Designing a minibinder against the YadA-like C-terminal region

The target was the YadA-like C-terminal region from Pseudomonadota.

Target sequence: MTNVKAGTEDTDAVNFSQLKATEKNINNKINNIDSKVNKVDKRLRAGIAGATATAGLPQAYLPGKSMLATAGDTYRNEAAIAVGYSRISDNGKVIYKLTGNSNTRGDFGGSIGMGYQW

Starting binder sequence: DPSRQELQDLYDKLEPAADQATFGLGEFMNGEISLEEMAERWADAIEKADNAVDDFEEIADSN

Computed backbone of the complex, before any changes:
Amino acid sequence: MTNVKAGTEDTDAVNFSQLKATEKNINNKINNIDSKVNKVDKRLRAGIAGATATAGLPQAYLPGKSMLATAGDTYRNEAAIAVGYSRISDNGKVIYKLTGNSNTRGDFGGSIGMGYQW
Amino acid sequence: DPSRQELQDLYDKLEPAADQATFGLGEFMNGEISLEEMAERWADAIEKADNAVDDFEEIADSN
């Protein structure tokens, strides 16, 4: 079959030009998805660097003391810095920690933690 | 010993302090605020957290 008009209804046949245009549109969408996947991958690597830097923060270990600390990490070509404040209560039963991190992708995160011991 | 509600109340006071400190660090590292502004946000967050923990400890000791 030759010289087929472009289909416009659900029951119409698709001509070769419509198929080529659809293929090109699908390929463009695949390329856009690939680009987004790469961007997400880099942001997640930077996020891991932030989480690992946060895990590397030292904390207070004596009753009634506080500690301000910093740590850094690199992960698969991304990097992050973390800052933390921790304190053990005077009676030694409560510890808490506030952390923040920032990474090479401009993202940041934070956490709180607390413990009760007896 | 603290109750479940007392622990939840403490968490509810700590969460905004943690958010303030985290956003302060992020905004400073992105160049949106000065080091002085970031330090002020952290100092305020720490004060709020310390007060909340001190209050919690007093309640836990009285129970």

Every structure and binding outcome described here was computed rather than measured.

Round 1. Incorporating I46->T into the binder was predicted to leave affinity about the same. On the second helix, I46 lay against target Y85, and threonine kept that contact, while binder L14 picked up target I112. Both side chains are beta-branched, so the smaller, more polar one probably offered the ring a similar surface. The starting design remained the baseline.

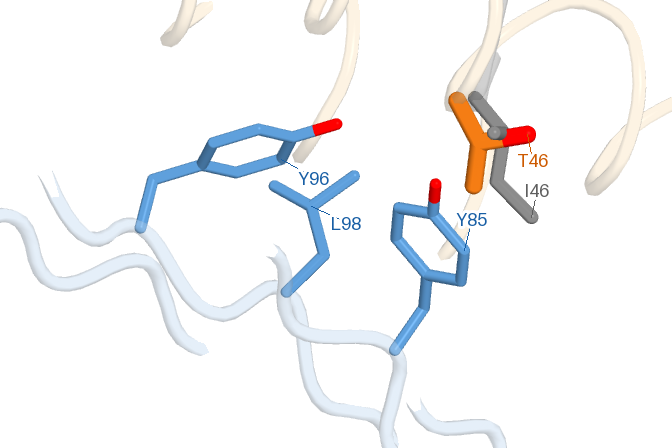
Binder edit I46->T beside target Y85, Y96 and L98, with the old side chain gray, the new one orange and target residues blue. Dashes in these pictures mark polar contacts in a single prediction; a bond that most other predictions lack is treated as absent in the text.

Round 2. For M29->K, I46->A, A49->M and E57->Y together, the computation gave weaker binding. In the baseline, binder M29, I46 and A49 rested on target S102, Y85 and Y96, respectively, and binder E57 hydrogen-bonded to target S89 and N91. The variant could not be placed reliably, so its contacts were unknown. Lost packing, crowding or lost hydrogen bonds could each have contributed, and the set was dropped.

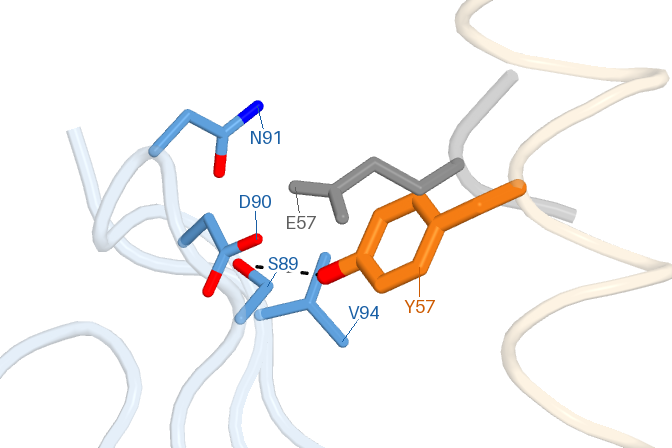
Binder edit E57->Y with target S89, D90, N91 and V94.

Round 3. The edit Y11->F had a roughly neutral predicted effect on binding. On the first helix, Y11 touched target I112; phenylalanine reached both I112 and M114, and binder D50 gained packing against target Y85. The hydroxyl seemed dispensable beside these nonpolar side chains, but the added contacts brought no clear benefit, and the baseline stood.

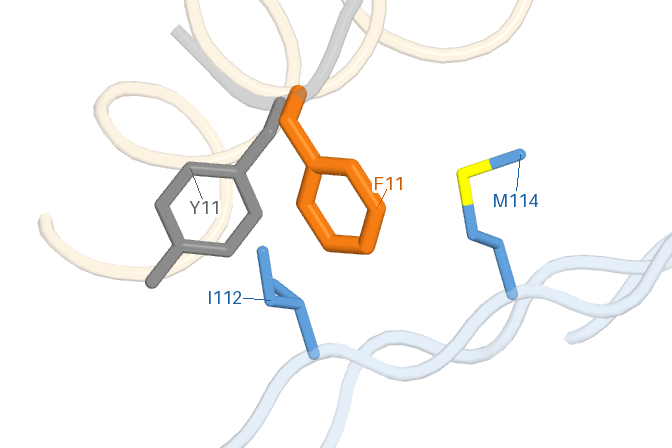
Binder edit Y11->F beside target I112 and M114.

Round 4. With F56->Y, the binder was predicted to grip the target about as well as before. F56, on the second helix, sat against target V94, whereas tyrosine only grazed it, and binder V53 lost its own contact with that valine. This part of the interface apparently tolerated some loosening. The edit was not kept.

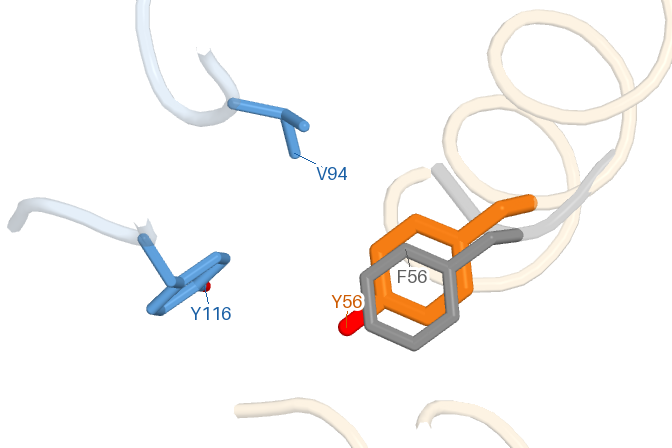
Binder edit F56->Y beside target V94 and Y116.

Round 5. Following P2->V, T22->L, D50->S and E57->H, the modelled complex showed impaired binding. Binder P2 had touched target Y116, and T22 had hydrogen-bonded to the target's T99 backbone while lying across F108, G109 and G110. Binder D50 had bonded to target Y85, Y96 and R87, and binder E57 to target S89 and N91. No dependable pose emerged for the variant. Disrupting those polar contacts was a plausible cause, though no single edit could be blamed, and none was retained.

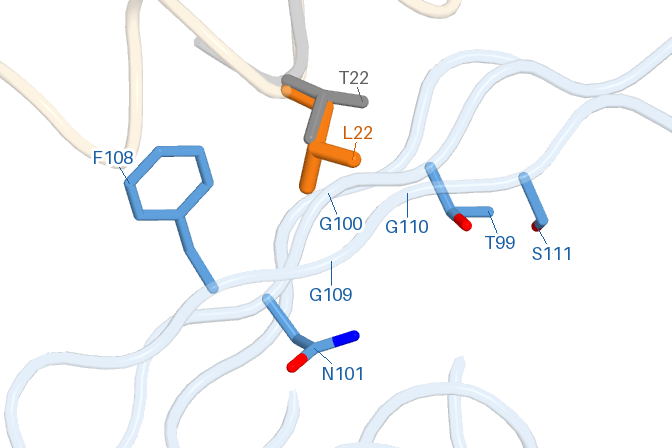
Binder edit T22->L, with the variant laid onto the earlier design's pose, near target T99, F108, G109 and G110.

Round 6. Incorporating G26->L, M29->T, D50->Y and D54->W was predicted to reduce affinity. Binder G26 had only brushed target F108, M29 had leaned on target S102, and both binder aspartates had formed salt bridges with target R87. The variant's placement was uncertain. Swapping those acids for bulky aromatics removed the negative charges facing the arginine, which may have mattered, although the first-helix edits could also have contributed. The baseline was unchanged.

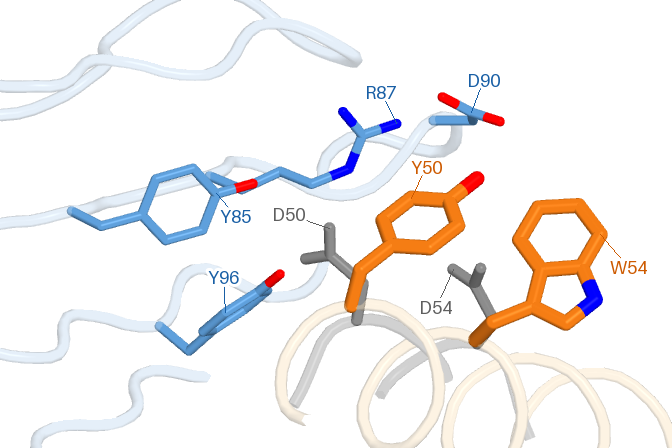
Binder edits D50->Y and D54->W with target Y85, R87, D90 and Y96.

Round 7. For L25->H, the computation gave tighter binding. On the first helix, leucine had rested against target V83, G100 and N101. Histidine hydrogen-bonded to the target's N101 backbone and to S102, and packed against its N101 and F108. Elsewhere, binder L14, A21 and M29 gained target M114, L98 and F108, respectively, while binder T22, F23 and W42 lost target G109, F108 and G84. A ring able both to pack and to hydrogen-bond probably suited this partly polar stretch of strand better than a plain hydrocarbon. This variant became the baseline.

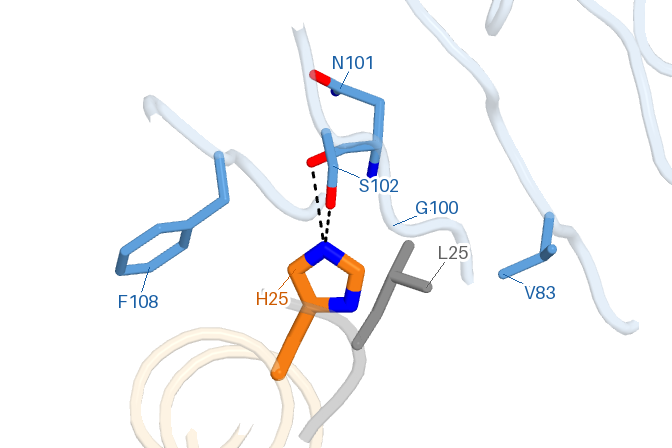
Binder edit L25->H among target V83, G100, N101, S102 and F108.

Round 8. The combination L14->R, A18->I, A49->S and F56->L had a strongly unfavorable predicted effect on binding. All had been packing positions: L14 against target I112 and M114, A18 against target I112, A49 against target Y96, and F56 against target V94 and Y116. Without a trustworthy pose, the cause stayed open. Putting a charged arginine on a greasy patch was one suspect, and extra bulk at binder position 18 another. The set was discarded.

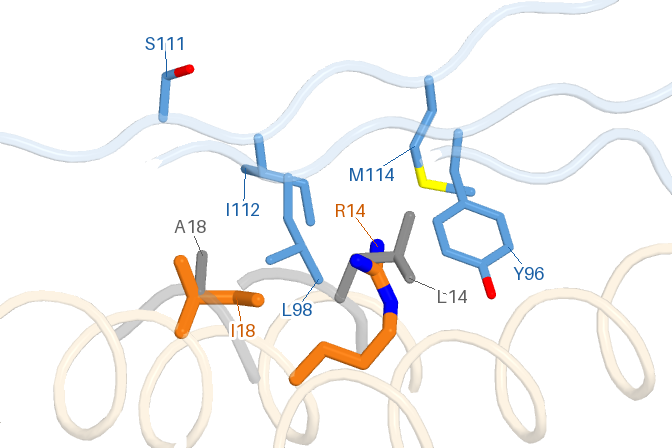
Binder edits A18->I and L14->R near target Y96, L98, I112 and M114.

Round 9. With A21->L, the binder was predicted to grip the target far worse. The alanine, on the first helix, had been tucked against target L98, and the leucine variant had no well-defined placement. Since both residues are nonpolar, size was the likelier problem: the larger side chain may have held the helix off the target's strands. A21 stayed.

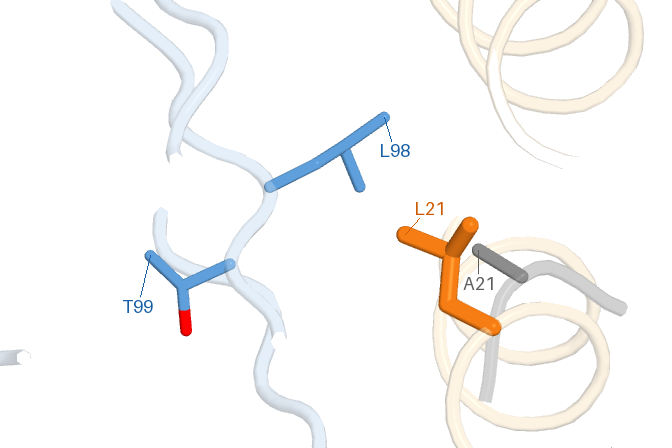
Binder edit A21->L beside target L98 and T99.

Round 10. Following F56->W, the modelled complex showed essentially unchanged binding. Tryptophan lay against target V94 and Y116, just as phenylalanine did in this baseline, and binder D50 gained a hydrogen bond to target Y85. Taken with the earlier tyrosine, this suggested room for different aromatic rings with little preference among them. The baseline was retained.

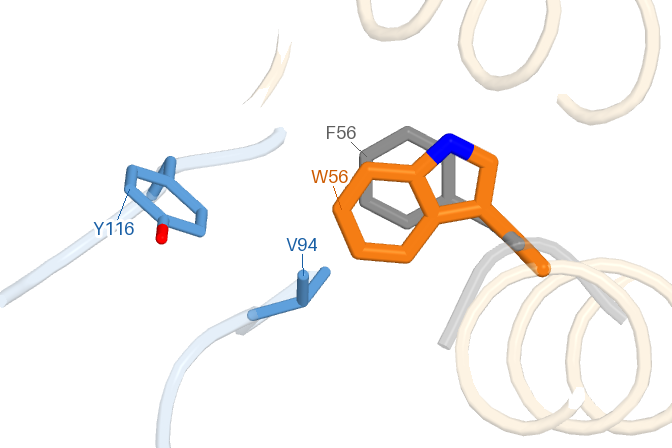
Binder edit F56->W beside target V94 and Y116.

Round 11. Incorporating Y11->F, now alongside H25, was predicted to make little difference to affinity. Here tyrosine touched target I112 and M114, while phenylalanine kept only M114, and binder E57 lost its packing against target S89. The contact changes differed from those in round 3 without changing the outcome, so they probably counted for little. The edit was not adopted in this round.

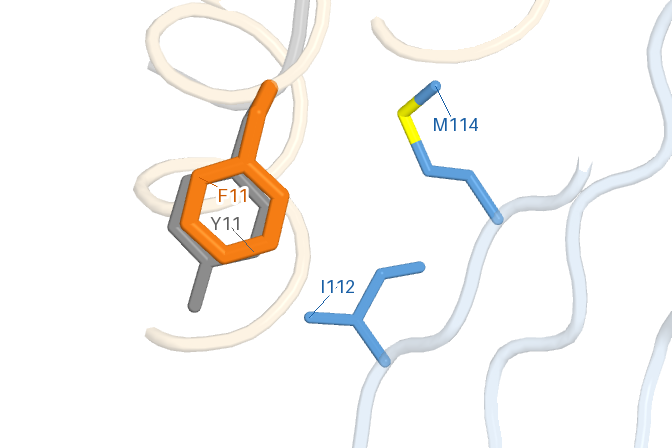
Binder edit Y11->F with target I112 and M114.

Round 12. For G24->A, the computation gave much tighter binding. Neither glycine nor alanine made a persistent contact with the target, so the contacts did not explain the gain. Alanine favors a helix much more than glycine does, and it may have steadied the first helix right beside binder H25. The edit entered the baseline.

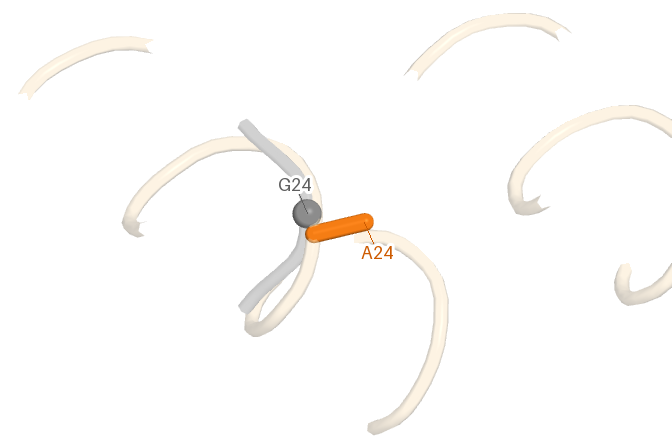
Binder edit G24->A, with no target residue close enough to be drawn.

Round 13. The edit D50->E had a strongly unfavorable predicted effect on binding. From the second helix, aspartate had formed a salt bridge with target R87 and had both hydrogen-bonded to and packed against target Y96. The glutamate variant could not be positioned with confidence. It kept the charge but added a methylene, which suggested that the reach and geometry of the carboxylate mattered here. D50 stayed.

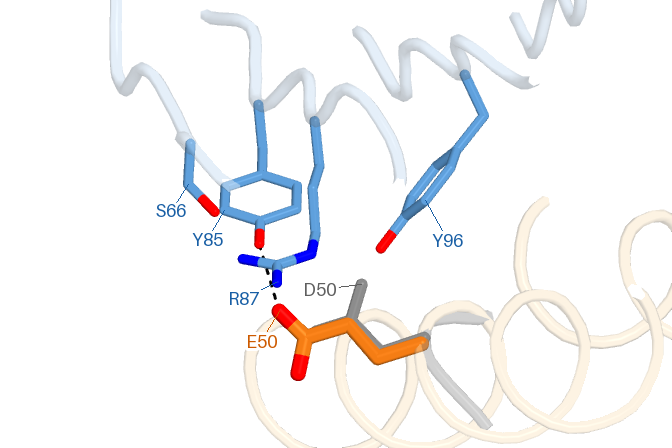
Binder edit D50->E with target S66, Y85, R87 and Y96.

Round 14. With R4->E, Y11->F, P16->A and F56->W, the binder was predicted to grip the target better. Binder positions 4 and 16 had no lasting target contact before or after. F11 added target I112 to the M114 contact that tyrosine had made, and W56 kept target V94 and Y116. Binder L10 gained target V94, D61 gained a hydrogen bond to target N91, and E57 traded its contacts with target S89 for packing against D90; binder I46 lost a backbone hydrogen bond with target Y96. Each aromatic edit had been neutral alone on earlier baselines, so removing a proline from the first helix was an attractive explanation, but it was never isolated. All four edits were carried forward.

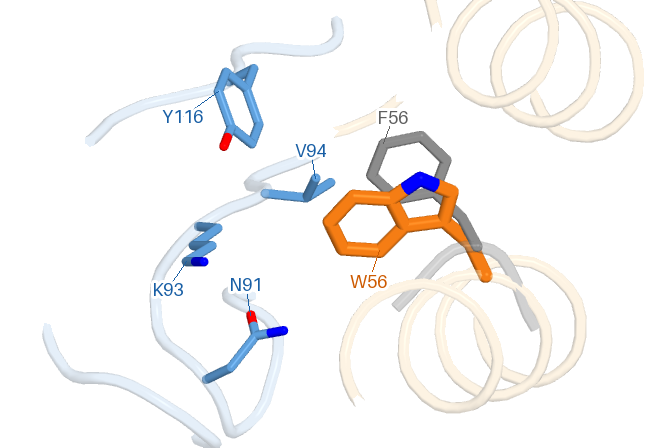
Binder edit F56->W near target N91, K93, V94 and Y116.

Round 15. Following E4->R, H25->L, W56->F and D61->E, the modelled complex showed severely impaired binding. Binder L25 packed against target V83, G100, N101 and S102 but lacked histidine's hydrogen bond to S102. Binder F56 no longer held target V94 or Y116, E61 only skimmed target N91 where aspartate had hydrogen-bonded, and position 4 still made no regular contact. The pose shifted: binder P2 and L7 left target Y116 and L10 left target V94, while binder T22 gained target T99, G100 and F108. The result fitted the preference for histidine in round 7, though the other edits may have shared the blame. The baseline stood.

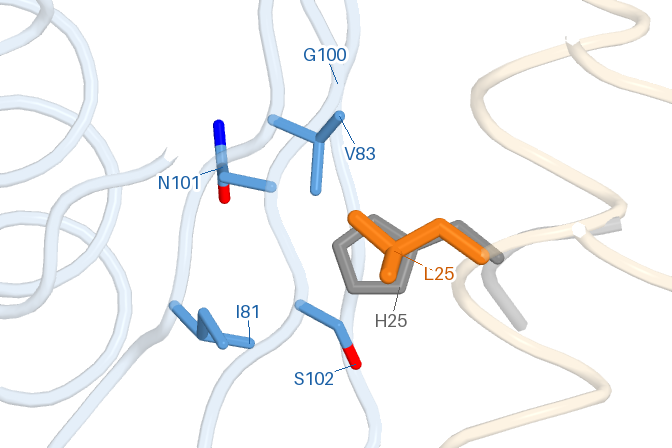
Binder edit H25->L, with the old binder laid onto the new pose, near target V83, G100, N101 and S102.

Round 16. Incorporating V53->Y was predicted to reduce affinity sharply. On the second helix, valine had fitted against target S89 and Y96; tyrosine kept these and also reached target V94 and M114. The binder moved, however, pulling its P2 and L7 off target Y116 and its L10 off target V94. New packing of binder T22 on target F108 and G109, and of H25 on target S102, did not compensate. The large ring probably acted as a wedge, gaining local contacts at the expense of the overall fit. V53 stayed.

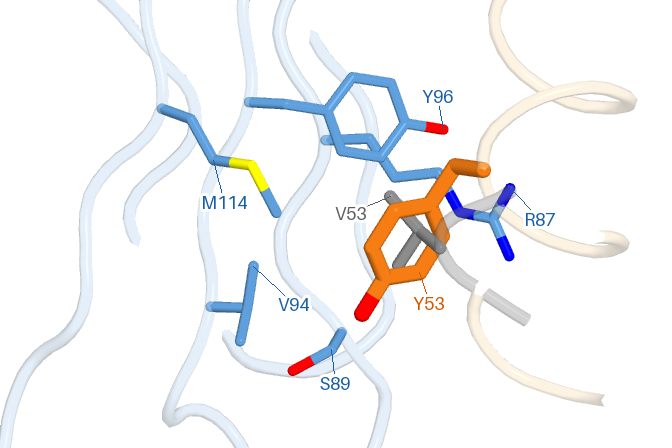
Binder edit V53->Y among target R87, S89, V94, Y96 and M114.

Round 17. For E4->K, E6->D, F11->Y and E57->D together, the computation gave weaker binding. Binder positions 4 and 6 made no stable target contact in either form, and Y11 kept target M114 but lost I112. Binder E57 had hydrogen-bonded to the backbone of target D90 and N91; the shorter aspartate still bonded to N91 but lost the bond and packing to D90 while staying near its negative charge. Binder D54 also came close to target D90. Less well compensated repulsion may have contributed, but the edits were not separated, and none was kept.

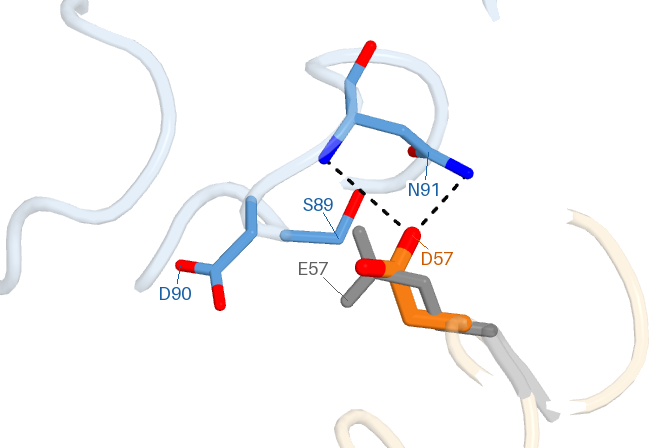
Binder edit E57->D beside target S89, D90 and N91.

The best design overall came from round 14 and carried R4->E, Y11->F, P16->A, G24->A, L25->H and F56->W. It was predicted to bind far better than the starting design, with a confidently modelled interface.

Final binder sequence: DPSEQELQDLFDKLEAAADQATFAHGEFMNGEISLEEMAERWADAIEKADNAVDDWEEIADSN

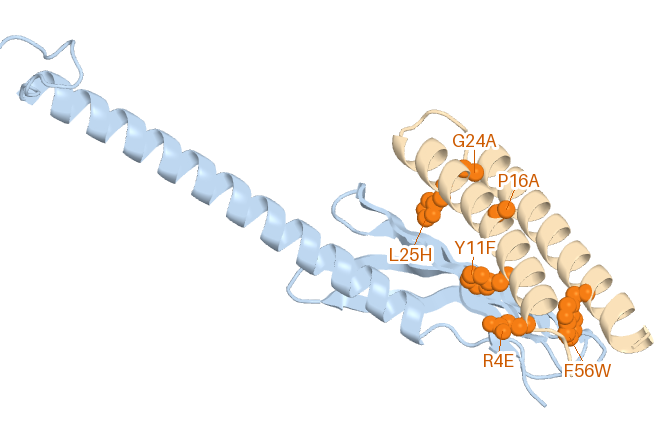
The whole final complex, with the target pale blue, the binder pale orange and side chains that differ from the start as orange spheres.

The predictions favored two helices laid closely against the target's strands, with nonpolar packing and well-placed polar anchors. Binder L7, L10, F11, L14 and A18 covered the patch formed by target V94, Y96, I112, M114 and Y116, while binder A21 and W42 met target L98. Tyrosine or phenylalanine served at binder position 11, and either of those or tryptophan at 56, when changed singly. Binder position 46 accepted isoleucine or threonine against target Y85.

For the anchors, the predictions favored histidine over leucine at binder position 25, facing target N101, S102 and F108, and aspartate at binder position 50, facing target Y85, R87 and Y96. Binder D54 also paired with target R87, and binder E57 and D61 held the target loop around N91, although these positions were never edited alone. Away from the contacts, alanine was strongly preferred to glycine at binder position 24, possibly for the sake of the helix.

The clearest things to avoid were extra bulk where the fit appeared close, as with leucine at binder position 21 or tyrosine at 53, and replacement of binder D50, even by glutamate. More tentatively, the predictions argued against putting a charge on the target's I112 and M114 patch or bringing acids nearer to its D90.